Student: The target is a VOC domain-containing protein from Gammaproteobacteria: MKLAAIRIPCQNLKDAQAFYVDKLGLNPAFGSPSEGFVGMQLQNVQLILEPQEQGEFECGRYLGFSLAVEDINTFYSEACARGVLFSNKPEKQSWGGIMTHMYDNSGNIFSVIEV

The starting nanobody, numbered sequentially along its chain, is: EVQLQASGGGLVQAGGSLRLSCAASGRTSSILVTAWFRQAPGKEREFVTAIILFAGITSYTDSVKGRFTISRDNAKNTVYLEMNSLKPEDTAVYYCATLTGGSLDTYNDEEEYDYWGQGTQVTVSS

In silico complex, binder last:
Amino acid sequence: MKLAAIRIPCQNLKDAQAFYVDKLGLNPAFGSPSEGFVGMQLQNVQLILEPQEQGEFECGRYLGFSLAVEDINTFYSEACARGVLFSNKPEKQSWGGIMTHMYDNSGNIFSVIEV
Amino acid sequence: EVQLQASGGGLVQAGGSLRLSCAASGRTSSILVTAWFRQAPGKEREFVTAIILFAGITSYTDSVKGRFTISRDNAKNTVYLEMNSLKPEDTAVYYCATLTGGSLDTYNDEEEYDYWGQGTQVTVSS
């Protein structure tokens, strides 16, 4: 078996698509805001933007995945310049990796790590 | 280019309440965090509170927790500071400031903020 997709709850699909496309550089692959979902391909995994649902699929939480980047300090600096908010500057962790956390525009949080 | 206008200050007796407003104009869609700082006579400017606008997440300095509440009116591009149970030591010029990108671990550092309002005087008499 393999991981096929991760669903991301959104406050506004048009604004979320703009965040993931314009600020993170992902390409939409299927769907649209008017259809009620936007799918993007990230290598072998799909990221699927969906409207949040109160009590079942709400924004404002850790999403439980990490994005891997090659140069985390450059990624961080460029993302800040585009108006991305992070919880902290990239920092070395007790397990040896370098990590930060990024907010999307719906208040969701995910990790960014250097590989 | 964001323009900020802080207002709502005044003279109030200890135990009283005031509501400050920070109205934003210009490129308001770029604002991620709005914060309030204050400067008492003869002291350095200090962090009071902040709100992450898209998430509604708030932070407060310890001396104001339970007495001050920060909130936003999305339609008016305005952030409010409700100040209750005011004390003479709350007397200061209150400034609002905005952050348009960066990290939250430094939100209490005034050097991280891009745009600042002129300030509004709050005076609490004993």
């Amino acid at each position: 078996m393999k991981l096929a997709a991760i669903r991301i709850p959104c406050q506004n699909l048009k604004d979320a698509q703009a965040f993931y496309v314009d600020k993170l550089g992902l390409n939409p692959a299927f769907g649209s805001p008017s259809e009620g979902f936007v799918g993007m391909q990230l290598q072998n995994v799909q990221l699927i933007l969906e409207p949040q649902e109160q009590g079942e699929f709400e924004c404002g939480r850790y999403l439980g995945f990490s994005l891997a980047v090659e140069d985390i300090n450059t990624f961080y600096s460029e993302a800040c310049a585009r108006g991305v908010l992070f919880s902290n500057k990239p920092e070395k962790q007790s397990w040896g990796g370098i990590m930060t956390h990024m907010y999307d525009n719906s208040g969701n949080i995910f990790s960014v790590i250097e590989v | 280019e964001v323009q900020l206008q802080a207002s709502g200050g005044g003279l109030v007796q200890a135990g009283g309440s005031l509501r400050l407003s920070c109205a934003a104009s210009g490129r308001t869609s770029s604002i991620l965090v709005t914060a309030w700082f204050r400067q008492a006579p003869g002291k350095e400017r200090e962090f009071v509170t902040a709100i992450i606008l898209f998430a509604g997440i708030t932070s407060y300095t310890d001396s104001v927790k339970g007495r001050f509440t920060i909130s936003r009116d999305n339609a008016k591009n305005t952030v409010y500071l409700e100040m209750n149970s005011l004390k003479p030591e709350d007397t200061a010029v209150y400034y609002c400031a905005t952050l348009t990108g960066g990290s939250l671990d430094t939100y209490n550092d005034e050097e991280e903020y891009d745009y600042w309002g002129q300030g509004t005087q709050v005076t609490v008499s004993s």

Tutor: All structures and binding effects here are computed by a model rather than measured.

Student: What does the first step, L32N, L99D and T100R, do?

Tutor: L32 in CDR1 rests against target G83, while L99 and T100 in CDR3 graze target L85 and G83, respectively. The variant ranks worse, with no reliable pose. Added polarity and charge may suit this nonpolar patch poorly, but no single edit can be blamed.

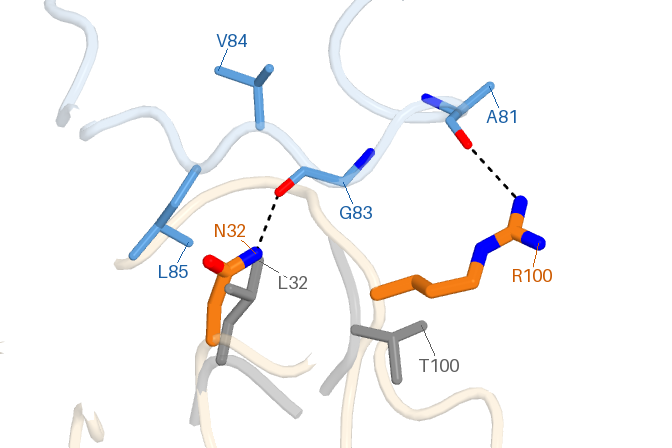
L32N and T100R near target G83, V84 and L85, with old side chains gray, new ones orange and target residues blue. Each close-up shows one of several predicted models, with close polar atoms joined by dashes; the text follows the consensus of the predictions, so the two can differ.

Student: What about G102I?

Tutor: G102 in CDR3 hydrogen bonds, backbone to backbone, with target V84 and F86. The edit is predicted to diminish binding, and the model cannot place the variant confidently. Glycine probably allows a close approach that isoleucine obstructs.

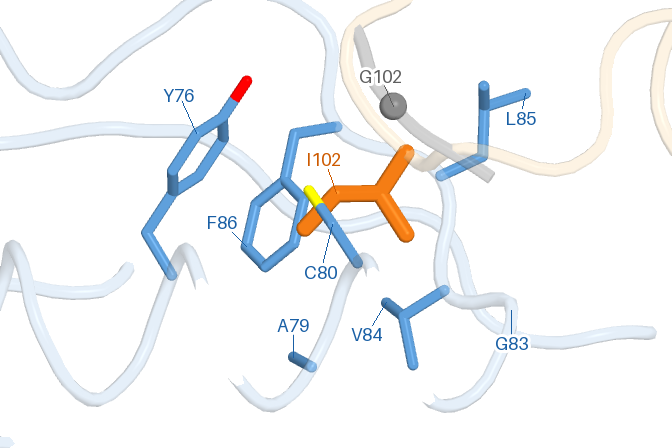
G102I laid onto the earlier pose, near target C80, V84 and F86.

Student: And V33I, G101K and S103V together?

Tutor: V33 in CDR1 contacts target L85. In CDR3, G101 brushes target C80, G83 and V84, and S103 sits against target Y76, F86 and N88. This step ranks lower than the start and gives no dependable pose. Each side chain grows, so crowding is plausible.

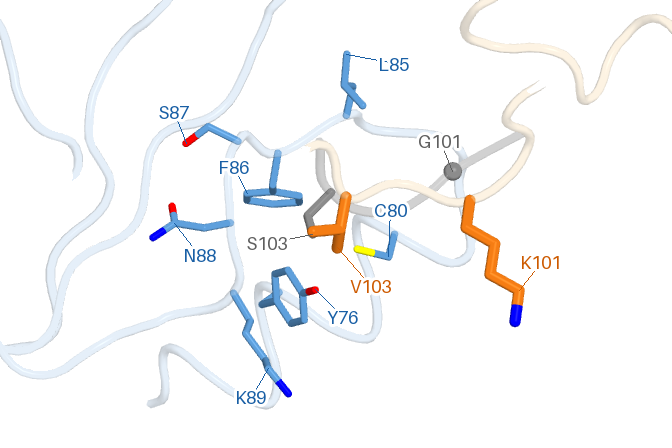
S103V and G101K near target Y76, C80, F86 and N88.

Student: How does L104V fare?

Tutor: L104 in CDR3 packs against target L85, S87 and Y103, and its backbone hydrogen bonds with that of target F86. The edit is expected to enhance affinity, so this becomes the current lead. Valine preserves those contacts, while binder S103 gains a hydrogen bond to target Y76 and binder D105 gains packing on target S87. Being compact and suited to extended backbones, valine may let the loop settle more snugly.

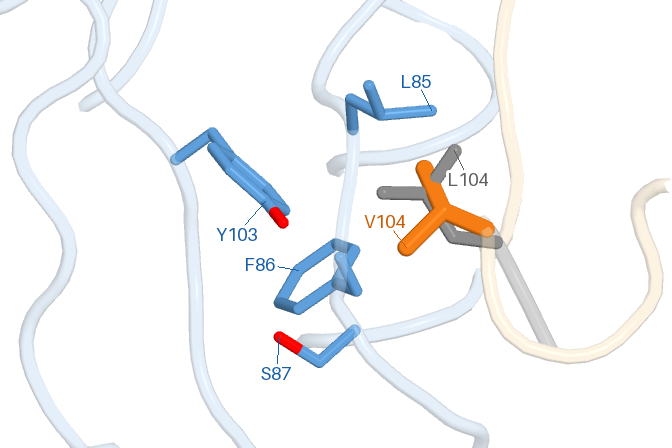
L104V beside target L85, F86, S87 and Y103.

Student: What if that lead takes G102V, V104W and D105N?

Tutor: These residues form backbone hydrogen bonds along target V84, F86 and S87. V104 also supplies nonpolar packing, and D105 lies against target S87 and N88, near the like-charged E91. The combination ranks far worse, without a trustworthy pose. Bulk at 102 or 104 could disrupt the backbone pairing, masking any benefit from removing the charge.

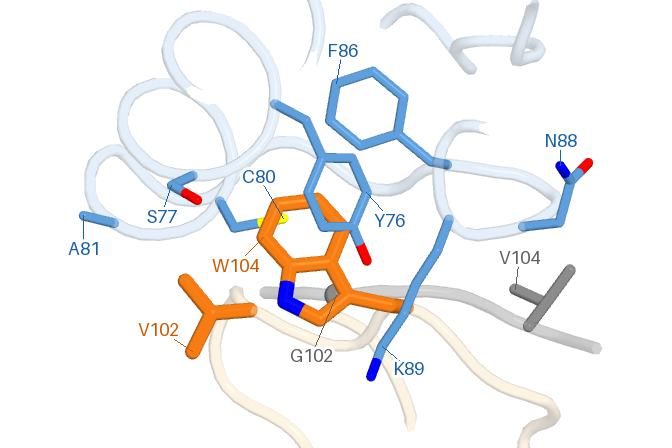
V104W and G102V laid onto the earlier pose, near target Y76, C80, F86 and N88.

Student: What happens with I57K, N108D and E110P?

Tutor: I57 in CDR2 only skims target Y103, and N108 and E110 in CDR3 make no lasting target contact. Together the edits are predicted to boost binding, and all join the current lead. K57 still skims Y103, D108 and P110 make no steady contact, and binder V104 loses its packing on Y103. The contacts do not explain the gain.

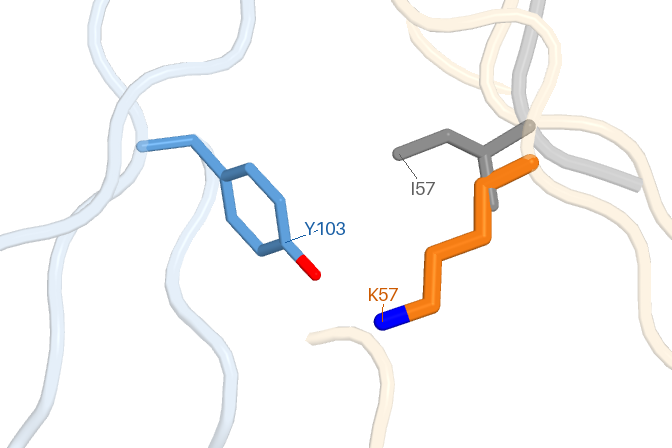
I57K beside target Y103.

Student: How about F54V, L99V and D105Y?

Tutor: F54 in CDR2 covers target L85, Y103, N105 and G107. L99 lightly touches target L85, and D105 pairs with the target S87 backbone. Affinity is expected to be greatly reduced, and no convincing pose emerges. Lost packing at 54, altered loop support at 99 or bulk at 105 could each contribute.

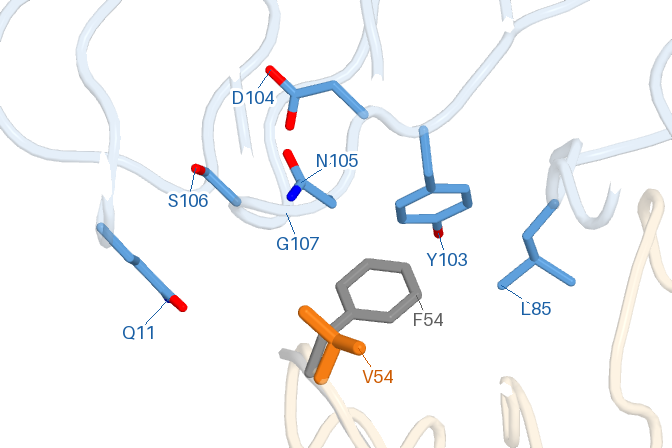
F54V laid onto the earlier pose, near target L85, Y103, N105 and G107.

Student: And G102D by itself?

Tutor: It replaces the glycine bonded to the backbone of target V84 and F86. The variant ranks far lower and cannot be positioned reliably. Since nonpolar isoleucine also ranks lower here, the likely problem is having a side chain at all, perhaps compounded by burying a charge.

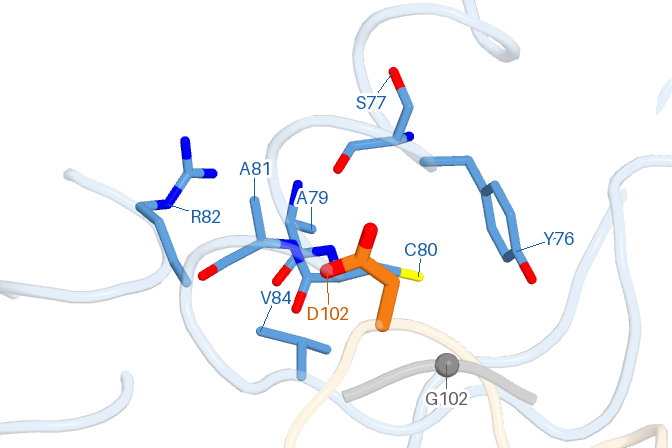
G102D laid onto the earlier pose, near target Y76, C80 and V84.

Student: What does A55V do?

Tutor: A55 in CDR2 makes glancing contact with target G107. The ranking is essentially unchanged, so the current lead stays. V55 packs against G107, but binder I52 loses packing on target Y103, and the two effects may cancel.

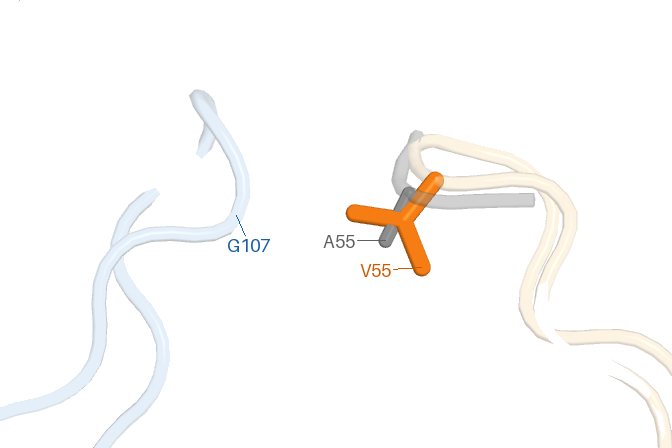
A55V beside target G107.

Student: What about A55L, K57G and D105M?

Tutor: A55 and K57 just reach target G107 and Y103, respectively, while D105 lies along target S87 and N88. This step is predicted to diminish binding sharply, leaving the pose uncertain. Every step replacing D105 ranks far worse, but each includes other edits, so aspartate is not shown to be essential.

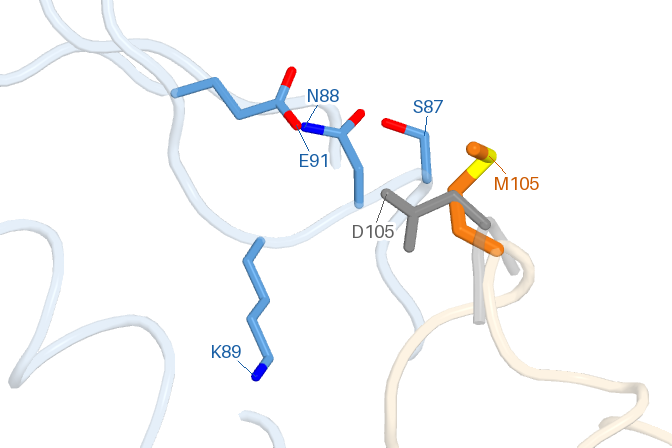
D105M near target S87, N88, K89 and E91.

Student: And F54I, L99M and Y107R?

Tutor: F54 lies across target L85, Y103, N105 and G107, L99 grazes target L85, and Y107 in CDR3 has no steady target contact. The variant ranks higher and becomes the current lead. I54 packs against target Y103, N105 and S106, while M99 and R107 touch about as little as their predecessors. Binder L32 loses packing on target G83, as does binder I52 on target L85 and Y103. Isoleucine may fit its patch better, though the credit belongs to the group.

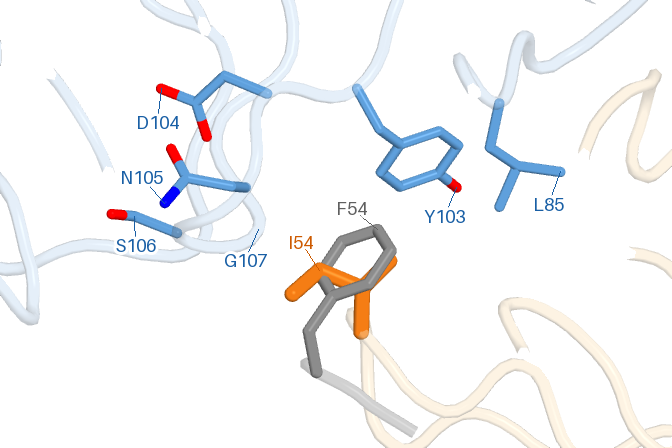
F54I near target L85, Y103, N105 and S106.

Student: What if the same position takes I54R?

Tutor: I54 nestles against target Y103, N105 and S106. With this edit, the design ranks far worse. Arginine touches N105 and hydrogen bonds to its backbone, but gives up packing on Y103 and S106. The new bond apparently cannot replace that nonpolar fit.

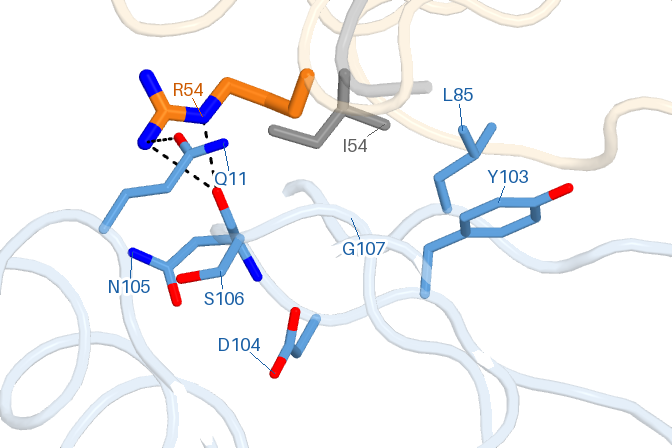
I54R near target Y103, N105 and S106.

Student: How does I52L compare?

Tutor: I52 in CDR2 now has only slight contact with target L85. The edit is expected to reduce affinity. L52 brushes target Y103 instead, binder L32 gains packing on target V84, and binder I54 loses it on target N105. The different branching may nudge CDR2 out of place.

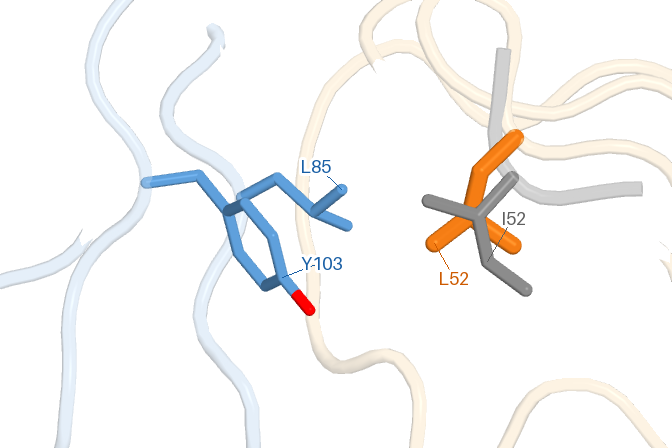
I52L near target L85 and Y103.

Student: What about I54M, G102H and V104G?

Tutor: I54 contacts target Y103, N105 and S106, G102 pairs with target V84 and F86, and V104 bonds to F86 while resting on target L85, S87 and Y103. The trio ranks much lower, with no credible pose. Histidine may crowd position 102 while glycine strips packing from 104, but their effects cannot be separated from that of I54M.

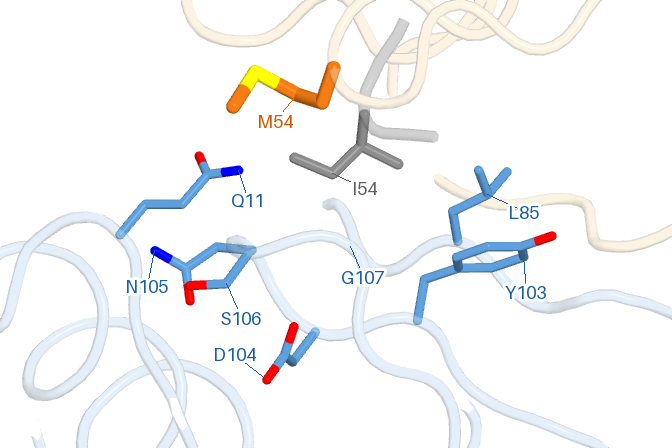
I54M laid onto the earlier pose, near target Y103, N105 and S106.

Student: And M99V?

Tutor: M99 just touches target L85. The model predicts greatly diminished binding. V99 has no steady target contact, and binder I54 loses packing on target N105, although binder S103 gains some on target Y76 and F86. These shifts hardly explain so large a drop. Perhaps the longer leucine and methionine support the loops in a way valine cannot.

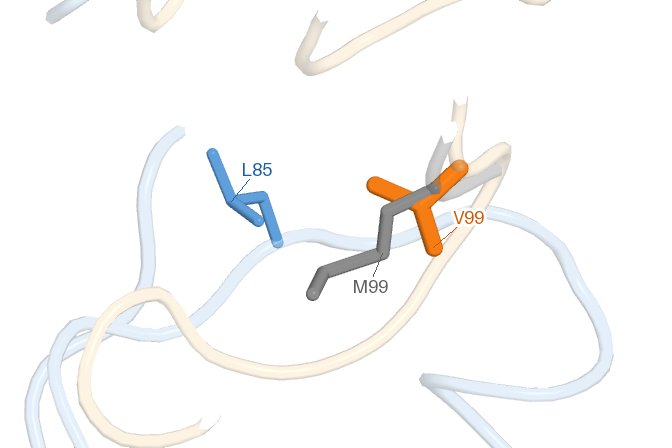
M99V near target L85.

Student: Which design is best overall?

Tutor: The one carrying F54I, I57K, L99M, L104V, Y107R, N108D and E110P. It ranks far better than the start, with a moderately confident predicted interface: EVQLQASGGGLVQAGGSLRLSCAASGRTSSILVTAWFRQAPGKEREFVTAIILIAGKTSYTDSVKGRFTISRDNAKNTVYLEMNSLKPEDTAVYYCATMTGGSVDTRDDPEEYDYWGQGTQVTVSS

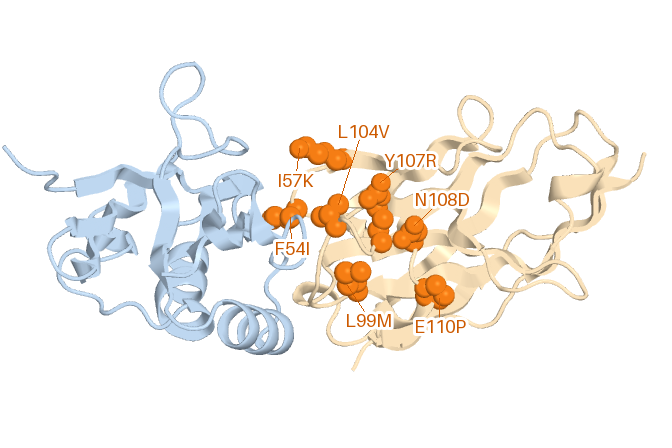
The whole final complex, with the target pale blue, the binder pale orange and side chains that differ from the start as orange spheres.

Student: What does this target want from a binder?

Tutor: The predictions favor a CDR3 that pairs backbone to backbone with target V84, F86 and S87 through binder positions 102, 104 and 105. That means glycine at 102 and a compact nonpolar valine at 104. Serine at 103 offers a hydrogen bond to target Y76, and binder T106 rests on target K89. D105 is best retained on present evidence, despite nearby target E91.

Around that core, the predictions favor nonpolar L32 and V33 against target L85, and isoleucine at 54 against target Y103, N105 and S106. Isoleucine at 52 and methionine at 99 are worth keeping despite their light contacts. Avoid side chains at 102, arginine at 54, leucine at 52 and valine at 99.